# Fitting a helical minibinder to a DUF11 protein

The target was a DUF11 domain-containing protein from Spirosoma telluris, possibly just one domain of it: MRTTAESLNTYVSPNPNQVPLPPVQPNQPTPDPTKVDLSLQMQTSAQAIKIGQPVSITLTIKNQGGLAATNVVINNLLPAGLQFVSSASGMTLSGSVVRGTISQIPVGQSVSVTFVVQPSSNGFFTNQAQIMSIDQTDANSTPGNGYTNGEDDQARIYLRTTG

The starting design was a 76-residue minibinder: SRQAELALQEMAMSTLYNIYMRAMKSKDKREKRRLKRESRRKYREFMREFERQGLPEHMKEFRAYFEDQMREMDAQ

Predicted starting complex, target first:
Amino acid sequence: MRTTAESLNTYVSPNPNQVPLPPVQPNQPTPDPTKVDLSLQMQTSAQAIKIGQPVSITLTIKNQGGLAATNVVINNLLPAGLQFVSSASGMTLSGSVVRGTISQIPVGQSVSVTFVVQPSSNGFFTNQAQIMSIDQTDANSTPGNGYTNGEDDQARIYLRTTG
Amino acid sequence: SRQAELALQEMAMSTLYNIYMRAMKSKDKREKRRLKRESRRKYREFMREFERQGLPEHMKEFRAYFEDQMREMDAQ
């Protein structure tokens, strides 16, 4: 194991003024390389929809940590009155839960998955998703602090019928 | 907290939706006008609370949500 991307010529640090110093510098905030830090956001293609109108829901997960996340499992709990239609991202329905798995989210990157729903009845709907697990932690905890910075492992969007 | 902000938004939006649905189902113009006044009153109450908590993005989204419902009620 002699090959190293960390030779002095590959030591290009964001702070070139301090070549012989430790990698941690006071004016160079770096993410903790031992931790994943995921955040989840949700968007919808429409918030006012008619019965039977398909609408796309997009879940986007960003890794702001210093460690890549692998096998990221996301659950989306559908409210009563929203029906799953399909997913171009291969998400599947079991009961009221639409579930997806993202194989990897590299440091500093975002990955999105999408699925389509439609209302079967009039209503105001709360749609909620949560990051359930990743390889870098064994925790499937609601606080999720092993891979998020608190409340960012959940997201909600509101939809209503119109007309 | 984020959870408290989301709970406030959910309560605000569902409150207006309930009034909206009653207004859309009503066949009585006097009742519909009363329900529109109630919606405006609740809208202002929630907007004051969003402002007090410093939530400009929630205010923007809630305003658009309210205006869409009012337009739909007016068009009927």

The site combined target strand residues F124, T126, R156, Y158 and R160 with loop residues Q47, A48, N122, G123 and T161 through G163. The binder laid its first helix across this surface, with its third helix alongside near R160. Residues numbered above 100 always belong to the target, and lower numbers are the binder's unless stated otherwise.

Every structure and binding effect here was computed, and none was measured in a laboratory. A script chose the swaps, and each candidate was compared with the baseline, the best design up to that point.

## The first helix and its neighbor

The opening candidate swapped E to L at position 10 and Y to F at position 20. It underperformed badly in silico. E10 had hydrogen-bonded to T126 and formed a salt bridge with R156, while Y20 had hydrogen-bonded to the backbone of G163. Neither replacement side chain can make such bonds, which may explain why no reliable binding pose emerged.

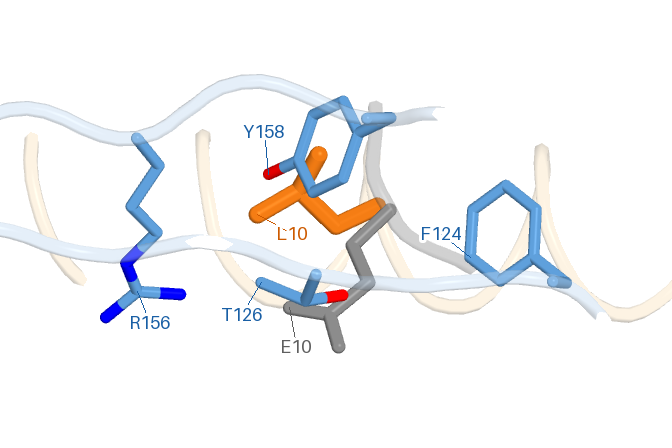
E to L at position 10, overlaid on the earlier pose near F124, T126, R156 and Y158, with the old side chain gray, the new one orange and target residues blue. Dashes in these pictures mark polar contacts in a single prediction; some don't hold up in repeat predictions, and the text doesn't count them.

Next came Q to E at position 3 with Y to F at position 17, which also fell far behind in silico. Q3 had only grazed E151, Q154 and R156. Y17 had nestled against G123, F124 and R160, hydrogen-bonding to T161 and the G123 backbone. The swaps added a negative charge near E151 and removed a hydroxyl, but the modelled complex was too uncertain to say which mattered.

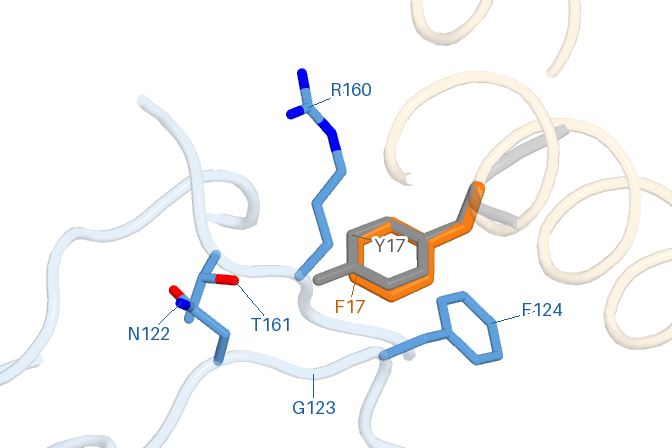
Y to F at position 17, overlaid on the earlier pose beside N122, G123, F124, R160 and T161.

Pairing E to M at position 10 with Y to W at position 20 underperformed by a wide margin in silico. Methionine cannot supply the charge E10 had offered R156, and tryptophan is bulkier than the tyrosine that had reached G163. Either could have unsettled the binder, whose placement became unreliable.

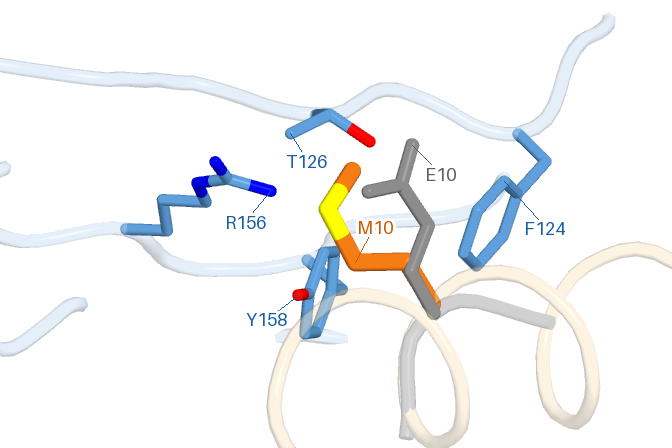
E to M at position 10, superimposed on the earlier pose near F124, T126, R156 and Y158.

A candidate with Q to N at position 3 and M to V at position 13 did much worse in silico. M13 had rested on the rings of F124 and Y158. Valine branches close to the backbone and suits helices poorly, a possible cost, though the peripheral Q3 changed too and no convincing pose remained to inspect.

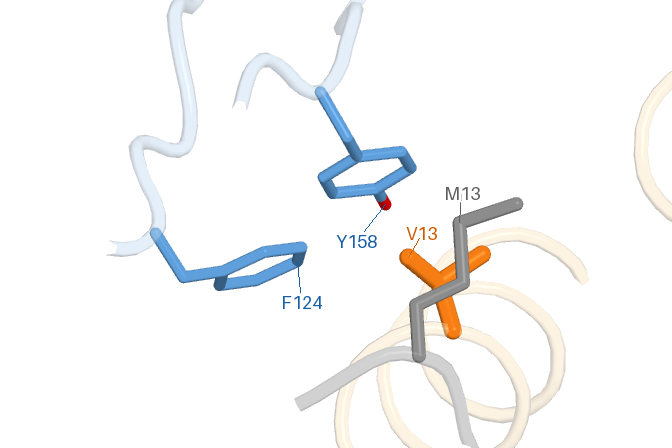
M to V at position 13, with target F124 and Y158.

With Q to T at position 3 and M to L at position 13, the design again underperformed heavily in silico. Leucine kept a hydrophobic side chain where M13 had met the rings, yet the binder found no dependable placement. Q3's faint contacts offered little explanation.

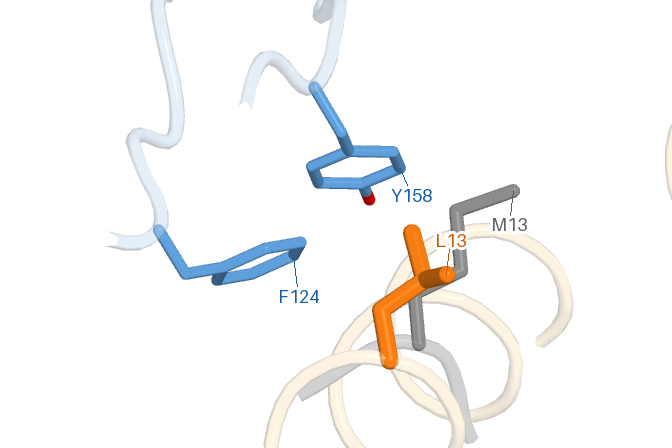
M to L at position 13, overlaid on the earlier pose by F124 and Y158.

Swapping M to R at position 24 and Y to F at position 65 brought a large drop in silico. M24 had touched G163, and Y65, on the third helix, had leaned on F124 and R160. No trustworthy pose survived. A new positive charge near R160 or the missing hydroxyl might have been responsible.

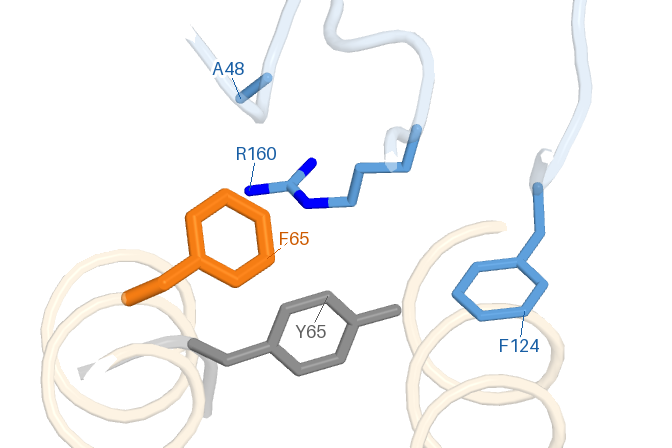
Y to F at position 65, superimposed on the earlier pose near target A48, F124 and R160.

## The binder's tip and the flank of R160

The candidate carrying R to N at position 2 and Q to M at position 69 outperformed the baseline in silico. R2 had hydrogen-bonded with E151 and Q154, whereas N2 merely brushed E151. M69 lay against R160 as Q69 had, and its nonpolar side chain may have better suited arginine's hydrocarbon stem. Elsewhere, M21 gained contact with G163 and E10 lost its bond to T126. Both swaps were carried forward.

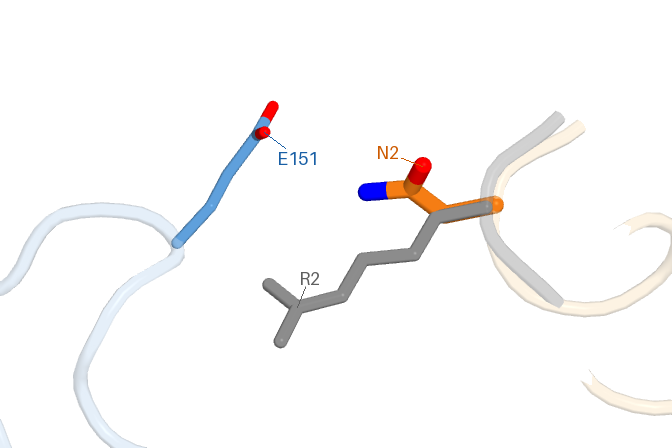
R to N at position 2 beside E151, with the old binder overlaid on the new pose.

Changing N to R at position 2 and A to R at position 7 left the design about level in silico, so the baseline stayed. The restored R2 bonded to the E151 backbone and formed a salt bridge with D152, while position 7 had no lasting target contact either way. Farther along, M21 and M24 lost touch with G163. The tie hinted that the previous gain owed more to M69 than to N2, although no candidate isolated it.

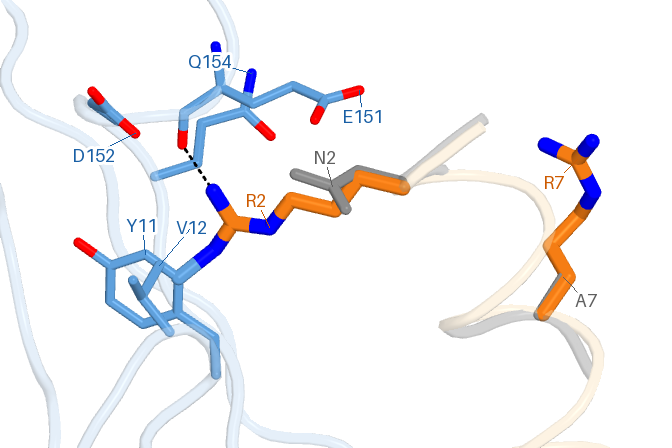
N to R at position 2 and A to R at position 7, with target Y11, V12, E151, D152 and Q154 and the old binder overlaid on the new pose.

## Around F124, Y158 and the loops

M to W at position 13 together with Y to T at position 17 underperformed sharply in silico. Threonine was probably too short to span G123, F124 and R160 as Y17 had, and tryptophan may have crowded the rings M13 had touched. The pose was too doubtful to tell.

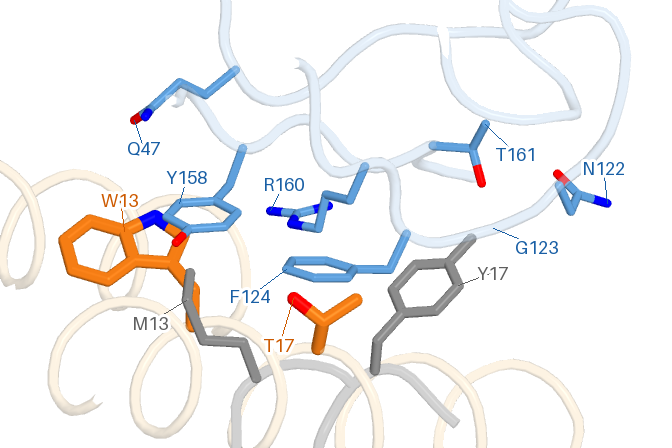
Y to T at position 17 and M to W at position 13, with target Q47, N122, G123, F124, Y158, R160 and T161.

The pairing of E to A at position 10 and Y to Q at position 20 trailed far behind in silico. A10 still touched Y158 but gave up glutamate's hydrogen bond to it, the R156 salt bridge and the T126 contact. Q20 only skimmed R160, where Y20 had bonded to both R160 and G163. Weakening two separate footholds likely accounted for the loss.

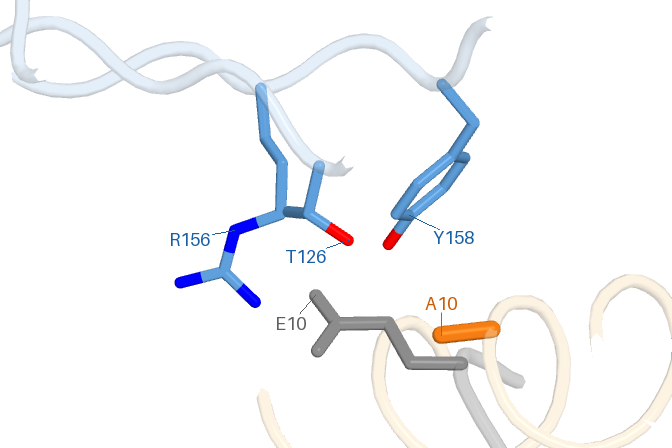
E to A at position 10, with T126, R156 and Y158.

Another candidate took M to G at position 13 and Y to F at position 17. It roughly matched the baseline in silico and was not adopted. G13 hardly reached F124. F17 lost tyrosine's hydrogen bonds but kept its ring against G123, F124 and R160, also meeting N122 and T161. E10's salt bridge disappeared, while Q9 and H58 formed hydrogen bonds to R156, perhaps compensating. Neither M13's bulk nor Y17's hydroxyl was indispensable here, so the earlier failures could not be blamed simply on losing them.

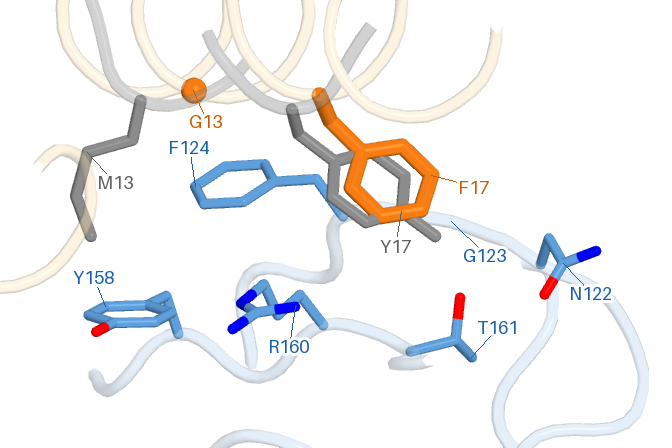
Y to F at position 17 and M to G at position 13, with N122, G123, F124, Y158, R160 and T161.

On the third helix, D to E at position 68 and E to L at position 72 underperformed severely in silico. D68 had scarcely met R160, but E72 had formed a salt bridge with it. Losing that charge pair was a plausible reason the binder no longer docked convincingly.

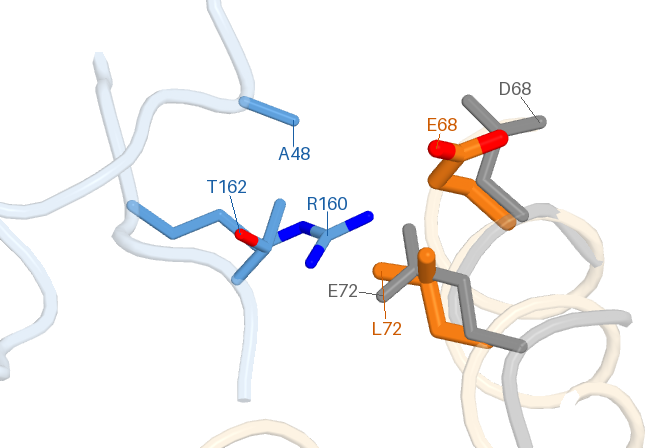
E to L at position 72 and D to E at position 68, overlaid on the earlier pose near target A48, R160 and T162.

E to S at position 10 with M to A at position 24 underperformed in silico, plainly but less drastically. A24 preserved the contact with G163. Serine only grazed F124, T126 and Y158, apparently too short to stand in for glutamate, and Y20 lost its bond to R160.

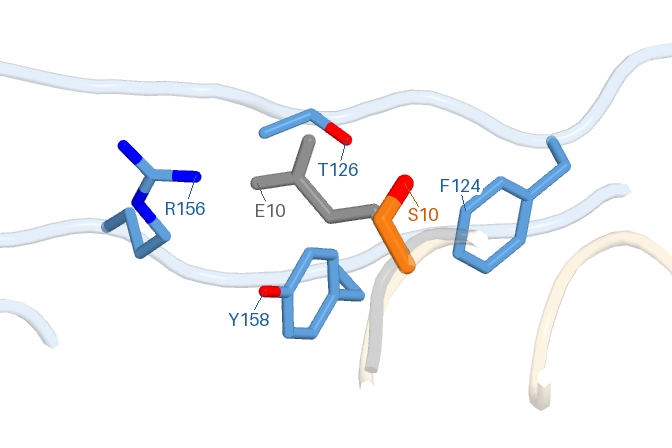
E to S at position 10, with F124, T126, R156 and Y158.

Swapping S to N at position 14 and Y to N at position 17 proved far worse in silico. S14 and Y17 had both sat against F124, and without them no credible pose formed. Like threonine, asparagine lacked the ring that tyrosine and phenylalanine shared at position 17, suggesting that broad packing mattered there.

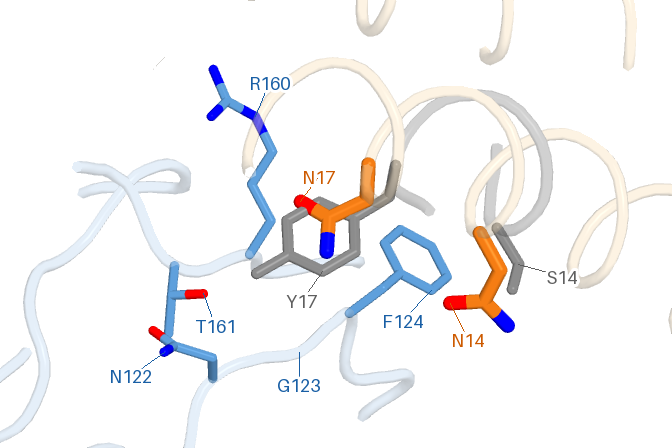
Y to N at position 17 and S to N at position 14, with N122, G123, F124, R160 and T161.

A steep decline in silico followed E to Q at position 10 and M to Y at position 24. Q10 had glutamate's length but retained only the packing against Y158, suggesting that the acidic group mattered. Y24 still met G163, but M21 lost that contact and Y20 its bond to R160, so the larger ring may have contributed.

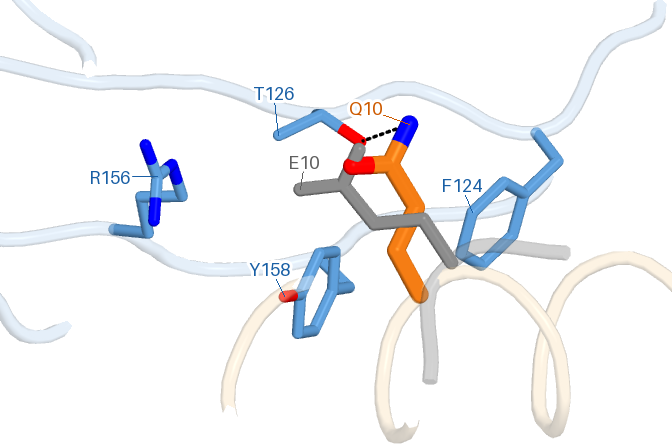
E to Q at position 10, with F124, T126, R156 and Y158.

## Along R156, Y158 and R160

With L to M at position 6 and M to K at position 21, the candidate held about even in silico, leaving the baseline unchanged. M6 lay against R156 as leucine had and added a backbone hydrogen bond to Y158. K21 abandoned methionine's contacts with N122 and G163, while E10 and E72 regained bonds to T126 and T162. Gains and losses may have cancelled.

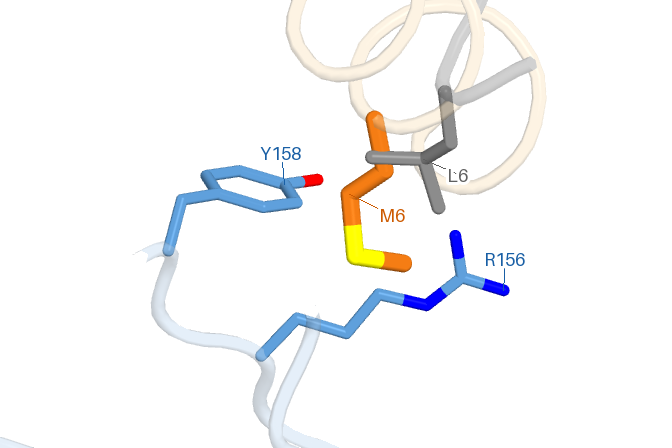
L to M at position 6, with R156 and Y158.

L to I at position 6 combined with Q to M at position 9 outperformed the baseline in silico, and both swaps were kept. The partners were unchanged: I6 met R156 and M9 met Y158. Methionine may have suited the aromatic ring better than polar glutamine, though the credit belonged to the pair. E10 regained its bond to T126 and lost its R156 salt bridge, so that bridge alone could not explain glutamate's apparent value.

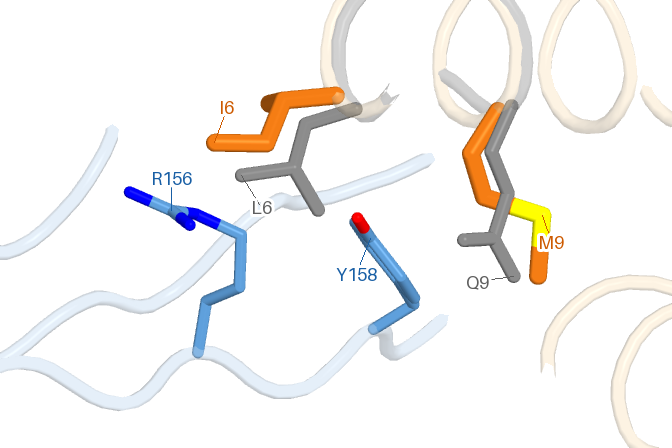
L to I at position 6 and Q to M at position 9, with R156 and Y158.

The candidate with M to L at position 13 and M to F at position 69 underperformed in silico. L13 still touched F124 and Y158, and F69 still touched R160, but Y65 lost its contact with R160. The rigid new ring may have competed with Y65, although leucine could also have been at fault.

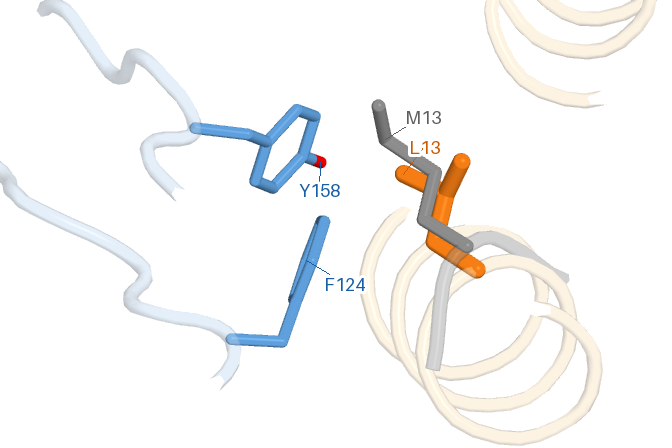
M to L at position 13, with F124 and Y158.

## What this surface wants

The overall best design carried R to N at position 2, L to I at position 6, Q to M at position 9 and Q to M at position 69. It far outperformed the start in silico, with a confidently predicted interface.

Its sequence was: SNQAEIALMEMAMSTLYNIYMRAMKSKDKREKRRLKRESRRKYREFMREFERQGLPEHMKEFRAYFEDMMREMDAQ

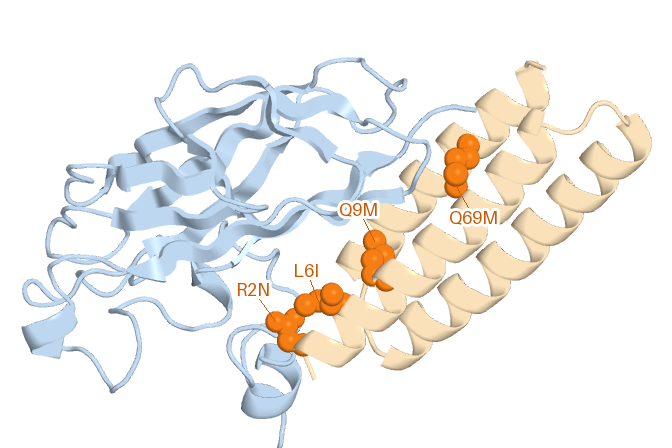
The whole final complex, with the target pale blue, the binder pale orange and side chains that differ from the start as orange spheres.

Because swaps came in pairs, preferences at single positions remain inferences. The predictions favor nonpolar side chains along the target's strands: isoleucine at binder position 6 against R156, methionine at 9 against Y158, and methionine at 69 against R160. They favor glutamate at 10 beside T126 and Y158, an aromatic ring at 17 over G123, F124 and R160, and tyrosine at 20 reaching R160 and G163. On the third helix, they support keeping Y65 against F124 and R160, and an acid at 72 to pair with R160.

Positions 2 and 21 appeared more forgiving. Methionine remains the safest choice at 13, although glycine was tolerated alongside F17. The predictions argue against replacing E10 or Y20, putting short polar residues at 17, enlarging 24 or removing the charge at 72. Even the lightly engaged Q3 deserves caution, since every candidate that changed it fell far behind in silico.